# Shaping an antibody interface against a phage tail assembly chaperone

A methionine, with its flexible, sulfur-bearing side chain, stands out on a largely helical face of the target, a phage tail assembly chaperone from Pseudomonadota. The binder is an antibody Fv, numbered sequentially along each chain. All structures and binding outcomes here are computed, not measured.

Target sequence: MTNVTITPSEQIIKAATKELVVDDALGRKITLRKPSPLANLDFAKAAGGSELNMLYLAEVAHLKFVCAIDGEPVPTPASEAQLRALYQRLGEEGNEAAQRGVAASFINVATSESELKNS

Starting design: VH: EVQLVQSGAEVKKPGSSVKVSCKASGGNFLGLYISWVRQAPGQGLEWMGGILILYDVPNYAQKFQGRVTITADESTSTAYMELSSLRSEDTAVYYCARTLYAEILKGVPLDSWGQGTLVTVSS VL: NFMLTQPHSVSESPGKTVTISCTRSSGSIGSNYVYWYQQRPGSAPTTVIYRNSNRPSGVPDRFSGSIDSSSNSASLTISGLKTEDEADYYCQSTELKYLYAVFGGGTKLTVL

Predicted structure:
Amino acid sequence: MTNVTITPSEQIIKAATKELVVDDALGRKITLRKPSPLANLDFAKAAGGSELNMLYLAEVAHLKFVCAIDGEPVPTPASEAQLRALYQRLGEEGNEAAQRGVAASFINVATSESELKNS
Amino acid sequence: EVQLVQSGAEVKKPGSSVKVSCKASGGNFLGLYISWVRQAPGQGLEWMGGILILYDVPNYAQKFQGRVTITADESTSTAYMELSSLRSEDTAVYYCARTLYAEILKGVPLDSWGQGTLVTVSS
Amino acid sequence: NFMLTQPHSVSESPGKTVTISCTRSSGSIGSNYVYWYQQRPGSAPTTVIYRNSNRPSGVPDRFSGSIDSSSNSASLTISGLKTEDEADYYCQSTELKYLYAVFGGGTKLTVL
Repeated sequence: MTNVTITPSEQIIKAATKELVVDDALGRKITLRKPSPLANLDFAKAAGGSELNMLYLAEVAHLKFVCAIDGEPVPTPASEAQLRALYQRLGEEGNEAAQRGVAASFINVATSESELKNS
Repeated sequence: EVQLVQSGAEVKKPGSSVKVSCKASGGNFLGLYISWVRQAPGQGLEWMGGILILYDVPNYAQKFQGRVTITADESTSTAYMELSSLRSEDTAVYYCARTLYAEILKGVPLDSWGQGTLVTVSS
Repeated sequence: NFMLTQPHSVSESPGKTVTISCTRSSGSIGSNYVYWYQQRPGSAPTTVIYRNSNRPSGVPDRFSGSIDSSSNSASLTISGLKTEDEADYYCQSTELKYLYAVFGGGTKLTVL
């Protein structure tokens, strides 16, 4: 009946994909996921500028982890225009929630690598 | 529970270079901003520069621009500070200190410090 | 960039209150958060106040931080002074565009 045979590629994708959903102060659900290697590369190019601005780089870092807002898929920004558009769309409430989620789940201090420092 | 462990004391001649290491443990290295701060004997704290590990982008205090190089090695969770063209007035304790990603946008709170590395420059 | 100026030294008797000032040379003290560090001889600094007025876990409530816009300064106040409070104290703010830490010159607190 409803037995679904998951293809090997679907199993690998599901096993490798870890999502975190956070609620923002406006009640939106922001879905966070580690960017693909290509998405991460494109984001690095999009966030780079002609003048060094360390605060800007820190301010936008969470945007590469955003993959959906209220279930609607969001592509990883690949240009400064796309980066600024997503930042604006999230607004104060959405950016706070995404930053908090990224800090807790993707950049936090309690990683399995730190637990394996003897190896 | 984040710890920063620095390399041992060094004695250097004028004109040489020194490279101090700072190994971070107990946290996700990628999300750190690592600052380097020095303190000459009997003197105050002096910020030298920092590195935003997520992007591998350093920035340096103007006084040290051209003499200091700050790098990081993600695979070993270690930041480095290299100071070249050493002079006797570079004799100091050199500290690494960290700022967590969650705090970067609010400033550079240095909430964990390494033990310090004494660098003595004498002929 | 701006400078932060602290008195070179302050002293006070046990049980009394001391205030250490931190005056910003240009721009508003309120533009950026101020942090305070305690450093005992031979040791690395430790945080006693973050984001102007907050205490990390383990810092006694007799330590407090404040901002005064009219004098363009931050202050660290230590009430009920104890001999173990004898240390050097540094204020720190930030030039945010560059994530550049700016330290005050430090204040030696003596408890007599």

## Heavy-chain CDR-H1 and CDR-H3

What does heavy-chain G27W + A102L do? These small residues sit in CDR-H1 and CDR-H3, and their contacts are unknown because the starting design cannot be placed reliably.

Result: A large predicted gain makes this mutant the running best. Trp27 rests against target Asn108 and Val109, and Leu102 against target Gln99 and Ala103. Added nonpolar surface probably helps, though neither edit is tested alone.

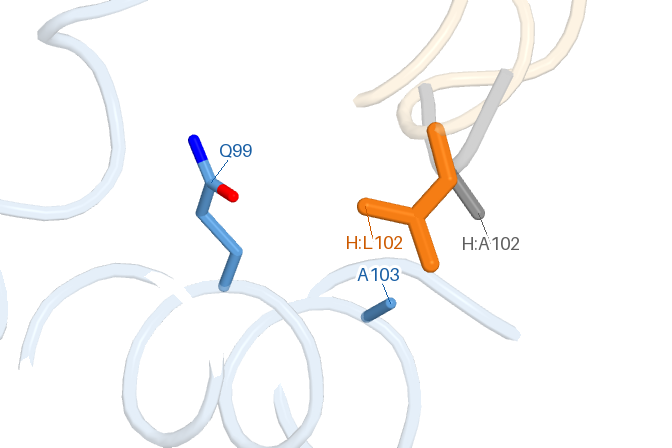
Heavy-chain A102L beside target Gln99 and Ala103, with the old side chain gray, the new one orange and target residues blue. Dashes in these pictures mark polar contacts in a single prediction; some don't hold up in repeat predictions, and the text doesn't count them.

## The heavy-chain loops and light-chain CDR-L3

What follows from heavy-chain N28E + light-chain Y98I? Asn28 lies against target Ile107 and Asn108, while Tyr98 in CDR-L3 grazes target Glu51, Leu52 and Met54.

Result: Predicted affinity is lower. Glu28 keeps only target Asn108, and Ile98 only a faint contact with target Met54. Thinner contact at either position could be responsible.

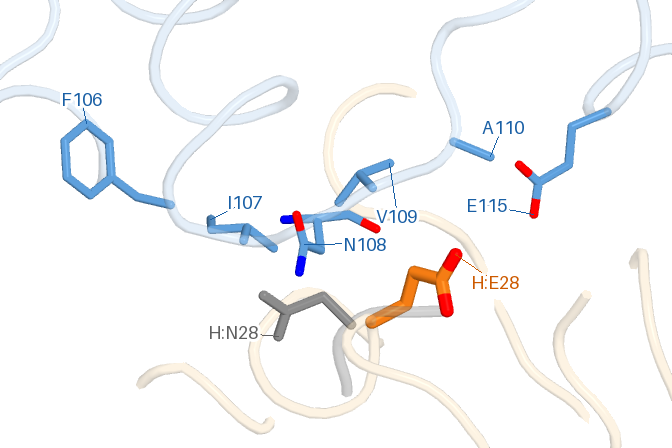
Heavy-chain N28E near target Phe106, Ile107, Asn108 and Val109.

How does heavy-chain L54P + Y55N + Y101F fare? In CDR-H2, Leu54 skims target Ala61, Lys64 and Ile107, while Tyr55 meets target Leu57 and Ala61 and hydrogen-bonds to the former's backbone. Tyr101 in CDR-H3 covers target Val102, Ala103 and Ile107.

Result: The predicted loss is large, and no reliable pose remains. Proline may distort the loop, and both tyrosine hydroxyls disappear, but these effects cannot be separated.

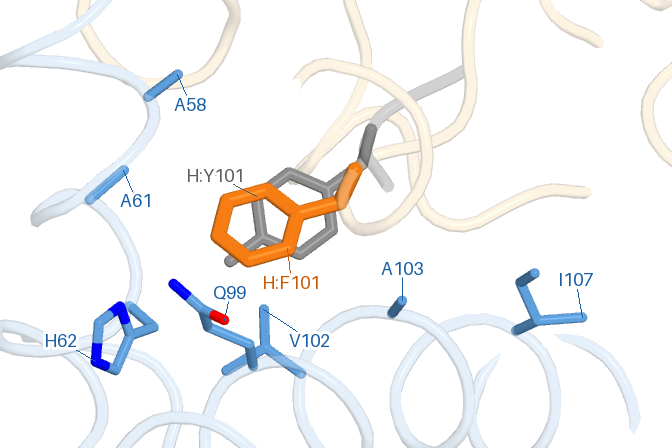
Heavy-chain Y101F with nearby target residues, including Val102, Ala103 and Ile107.

What about heavy-chain G26L + L102I + light-chain L99H? Gly26 has no lasting contact, Leu102 touches target Gln99 and Ala103, and Leu99 leans on target Met54.

Result: This mutant is predicted to diminish binding greatly, and its placement is uncertain. Polar histidine may suit the methionine poorly, or the other edits may reshape their loops.

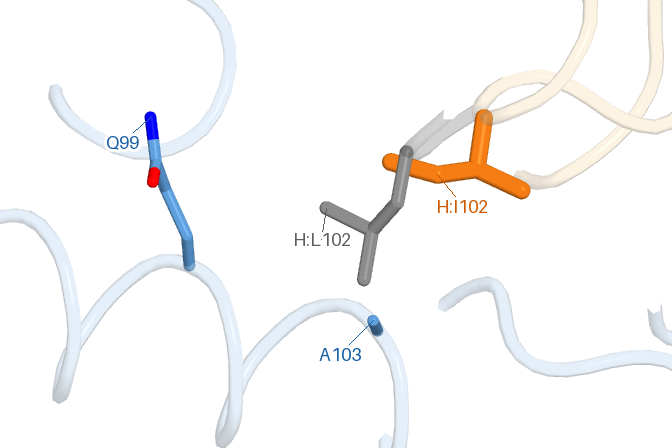
Heavy-chain L102I beside target Gln99 and Ala103.

What happens with heavy-chain L30S + G31A + light-chain K97E? Leu30 has no steady partner, and Gly31 brushes target Ile107. Lys97 forms a salt bridge with target Glu51, touches target Asn53 and makes backbone hydrogen bonds with target Met54 and Leu55.

Result: Predicted affinity is lower. Glu97 keeps the backbone bonds and hydrogen-bonds to target Asn53, while Ala31 and, faintly, Ser30 meet target Phe106. Replacing the salt bridge with two like charges plausibly outweighs these additions.

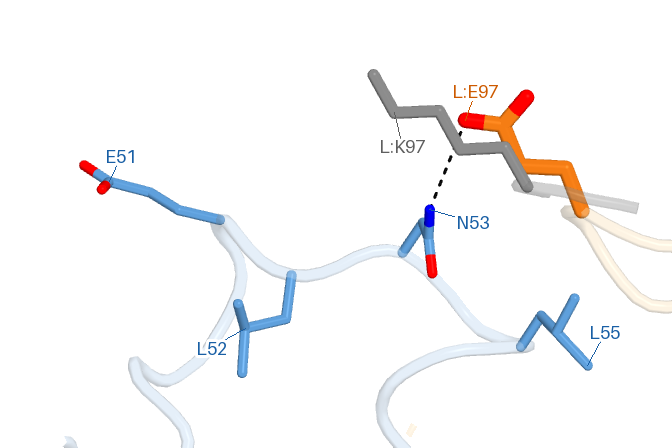
Light-chain K97E among target Glu51, Leu52, Asn53 and Leu55.

What does light-chain Y98V do alone? The tyrosine makes only glancing contact with target Glu51, Leu52 and Met54.

Result: The edit is predicted to diminish binding. Val98 just reaches target Met54, while heavy-chain Val57 and Asn59 lose their packing against target Leu57 and Met54, respectively. The ring may help position neighbouring CDR-H2.

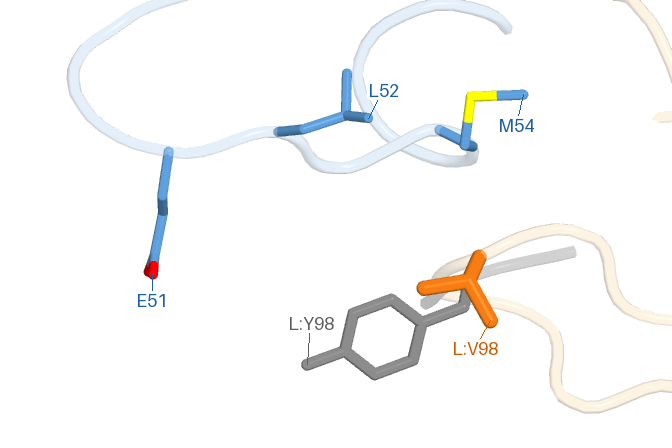
Light-chain Y98V near target Glu51, Leu52 and Met54.

## Around target Ala58

How does heavy-chain L52F + L102A compare? Leu52 in CDR-H2 lightly touches target Met54, Leu57 and Ala58, and Leu102 sits against target Gln99 and Ala103.

Result: There is a predicted loss. Phe52 presses more closely on the same three residues, but the pose shifts and Ala102 has no stable contact. Closer packing in one loop may not repay its removal from another.

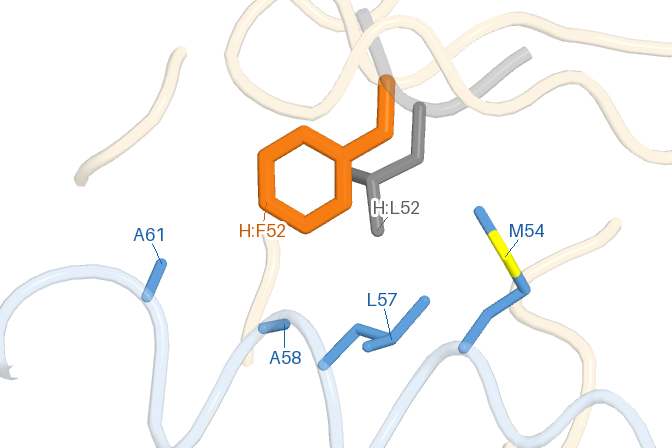
Heavy-chain L52F facing target Met54, Leu57, Ala58 and Ala61.

What comes of heavy-chain I104V? This CDR-H3 isoleucine only grazes target Ala58.

Result: The edit is predicted to boost binding and joins the running best. Val104 brushes target Leu55 and Ala58. Elsewhere, the backbones of heavy-chain Gly26 and Asn28 gain hydrogen bonds to target Thr111 and Val109, respectively. One carbon fewer may let the antibody settle more comfortably.

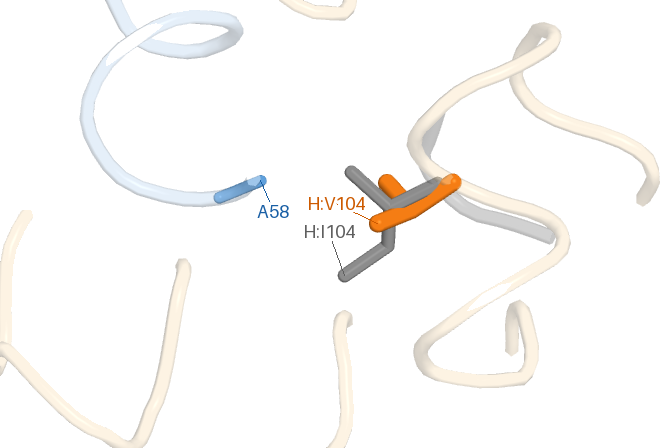
Heavy-chain I104V beside target Ala58.

## Across the helical face

What does heavy-chain W27G + L30I + Y55T change? Trp27 rests on target Asn108, and Leu30 now skims target Phe106. Tyr55 covers target Phe43, Leu57 and Ala61, with a hydrogen bond to that leucine's backbone.

Result: Predicted affinity is higher, and all three edits carry forward. Gly27 and Thr55 make only light contacts, but Ile30 nestles against target Phe65 and Phe106. Heavy-chain Asn28 gains a hydrogen bond to the backbone of target Ala103, and the heavy-chain Leu54 backbone gains one to target Lys64, while the bonds to target Thr111 and Val109 disappear. Shedding two bulky rings may let the loops approach the helices.

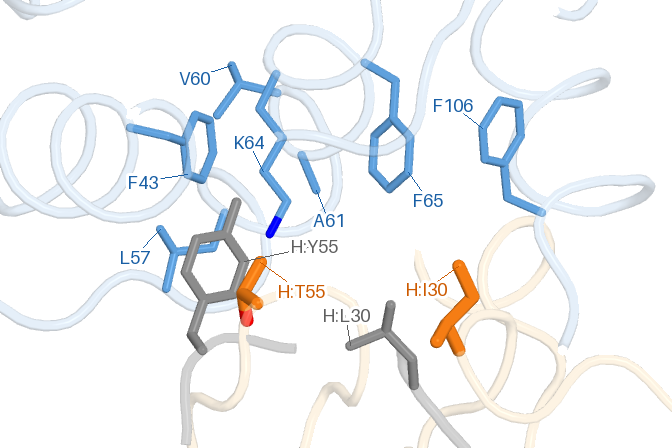
Heavy-chain Y55T + L30I near target Phe43, Leu57, Ala61, Phe65 and Phe106.

Where does heavy-chain V57I + Y101E + L102R lead? Val57 contacts target Met54 and Leu57, while Tyr101 and Leu102 share target Gln99 and Ala103.

Result: Predicted affinity is far lower. Ile57 retains only target Leu57, Glu101 grazes target Ala58 and Ala61, and Arg102 scarcely reaches target Ala103. Charged side chains are probably poor substitutes for the nonpolar packing of CDR-H3.

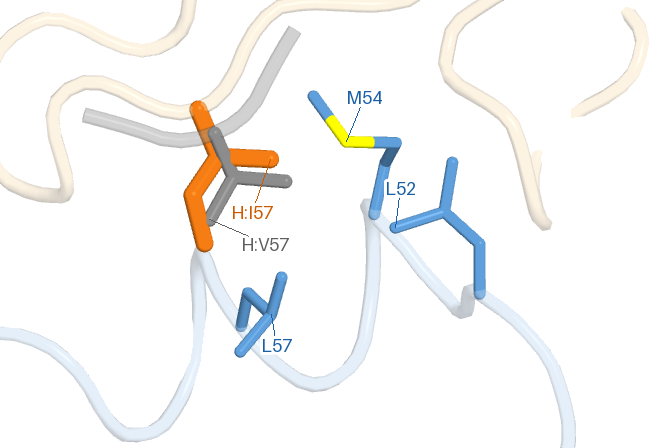
Heavy-chain V57I beside target Leu52, Met54 and Leu57.

How does heavy-chain L52G + N59Y + L105Y perform? Leu52 lies on target Leu57 and Ala58, Asn59 on target Leu52 and Met54, and Leu105 on target Ala58 and Glu59.

Result: The mutant shows a large predicted loss and has no trustworthy pose. Glycine may leave a cavity, while the tyrosines may crowd their surroundings.

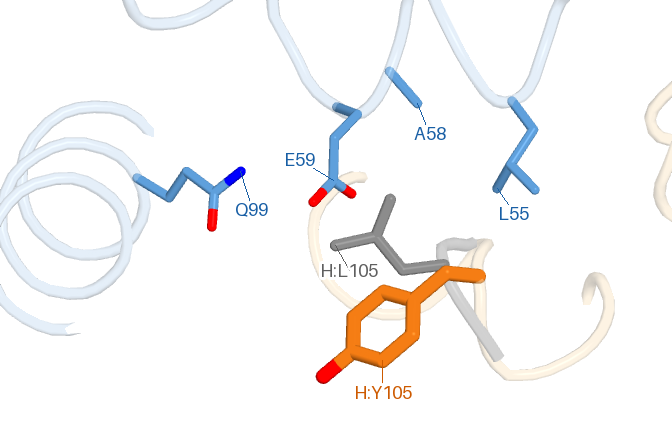
Heavy-chain L105Y, overlaid on the earlier design's pose, with target Leu55, Ala58, Glu59 and Gln99.

What is the effect of heavy-chain G27I + L52I + light-chain L99I? Gly27 brushes target Ile107, Leu52 meets target Leu57 and Ala58, and Leu99 meets target Met54.

Result: These edits are predicted to diminish binding sharply. Ile27 and Ile99 keep the old contacts, but Ile52 switches to target Met54, and heavy-chain Asn28 loses its bond to target Ala103. Isoleucine branches nearer the backbone than leucine, which may disturb the fit.

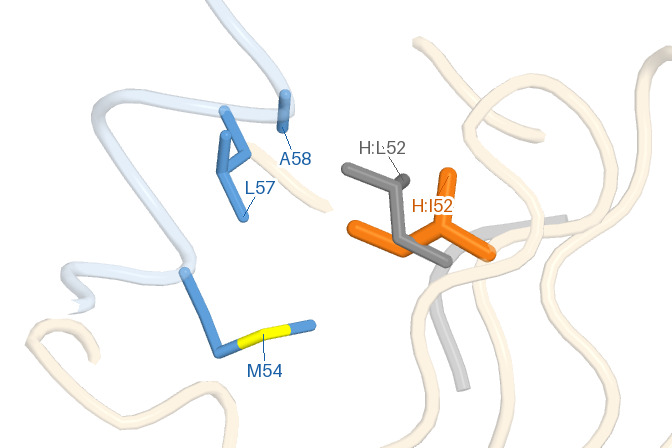
Heavy-chain L52I facing target Met54, Leu57 and Ala58.

## The flanks near target Phe106 and Met54

What does heavy-chain N28E do alone? Asn28 now hydrogen-bonds to the backbone of target Val102 and Ala103 and rests against target Ile107.

Result: Predicted affinity is lower. Glu28 keeps only the packing, heavy-chain Ile30 loses its hold on both target phenylalanines, and heavy-chain framework Glu74 loses a salt bridge with target Lys34. Unlike asparagine, glutamate cannot donate side-chain hydrogen bonds to backbone carbonyls, a likely cause.

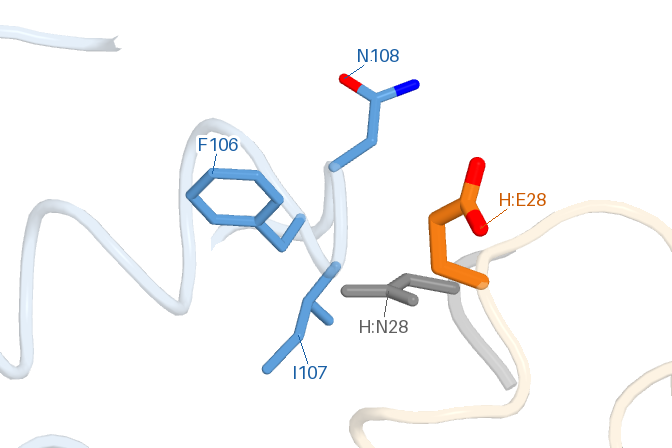
Heavy-chain N28E near target Phe106, Ile107 and Asn108, with the old binder overlaid on the new pose.

What about heavy-chain V57Y + light-chain L96I + L99D? Val57 touches target Met54 and Leu57, Leu96 skims target Leu55, and Leu99 leans on target Met54.

Result: A large predicted loss follows. Tyr57 gains a hydrogen bond to the backbone of target Leu52, and Ile96 sits closer to target Leu55. However, Asp99 has no lasting contact, and heavy-chain Ile30 again loses its packing. A charge beside the methionine may be costly, as may the tyrosine's bulk.

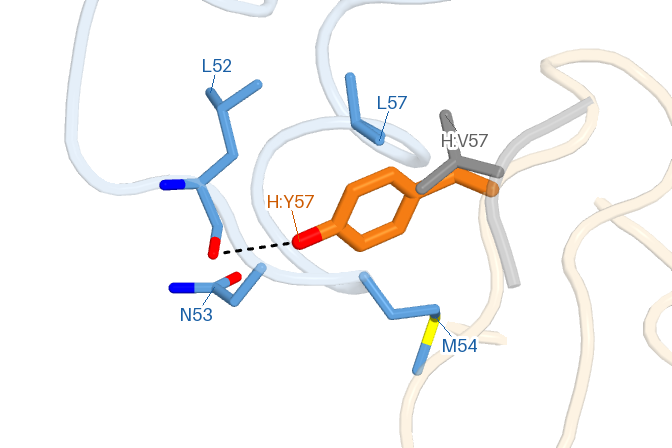
Heavy-chain V57Y among target Leu52, Asn53, Met54 and Leu57.

How does heavy-chain I30D + T55L + L105K fare? Ile30 contacts target Phe65 and Phe106; Thr55 grazes target Phe43, Leu57, Ala61 and Lys64; and Leu105 covers target Ala58 and Glu59.

Result: Predicted affinity is about unchanged, so the running best stands. Heavy-chain Leu55 fits snugly against all four of threonine's neighbours, whereas Asp30 and Lys105 make only faint contacts. These effects may cancel.

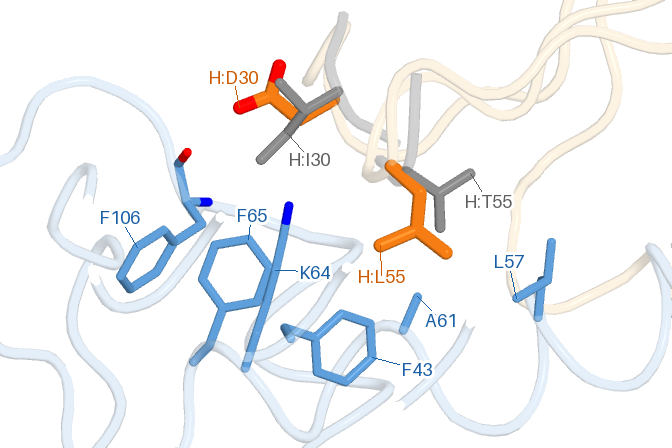
Heavy-chain T55L + I30D near target Phe43, Leu57, Ala61, Lys64, Phe65 and Phe106.

## The whole interface

The best design overall carries heavy-chain L30I + Y55T + A102L + I104V. Its interface is modelled with confidence, and its predicted affinity is far higher than that of the starting design.

Final design: VH: EVQLVQSGAEVKKPGSSVKVSCKASGGNFIGLYISWVRQAPGQGLEWMGGILILTDVPNYAQKFQGRVTITADESTSTAYMELSSLRSEDTAVYYCARTLYLEVLKGVPLDSWGQGTLVTVSS VL: NFMLTQPHSVSESPGKTVTISCTRSSGSIGSNYVYWYQQRPGSAPTTVIYRNSNRPSGVPDRFSGSIDSSSNSASLTISGLKTEDEADYYCQSTELKYLYAVFGGGTKLTVL

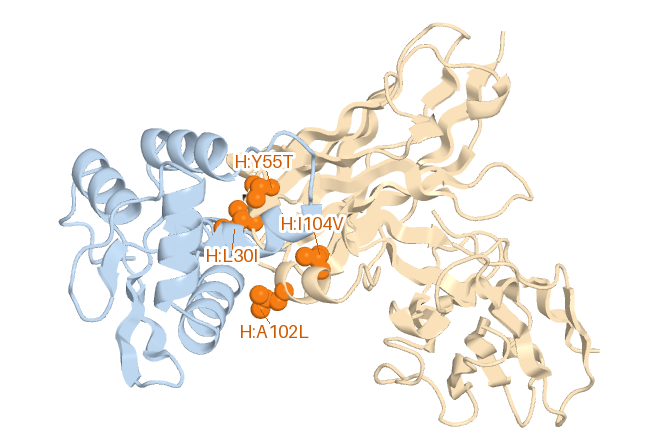
The final complex, with the target pale blue, the binder pale orange and side chains that differ from the start as orange spheres.

The predictions favor medium-sized nonpolar side chains along the helices. On the heavy chain, these are Ile30 at target Phe65 and Phe106, Leu52 and Val57 around target Leu57, Leu54 at target Ala61, and Leu105 at target Ala58. Heavy-chain Leu102 and aromatic Tyr101 cover target Gln99 and Ala103, while light-chain Leu99 and heavy-chain Asn59 meet target Met54.

They also favor a hydrogen-bond donor, heavy-chain Asn28, at the target backbone, and a positive charge, light-chain Lys97, opposite target Glu51. Single edits support heavy-chain Asn28, compact heavy-chain Val104 and aromatic light-chain Tyr98; the other preferences are inferred from contacts and combined edits.

The predictions argue against acidic residues at heavy-chain 28 or light-chain 97 and 99, charges at heavy-chain 101 and 102, and changes of shape at heavy-chain 52.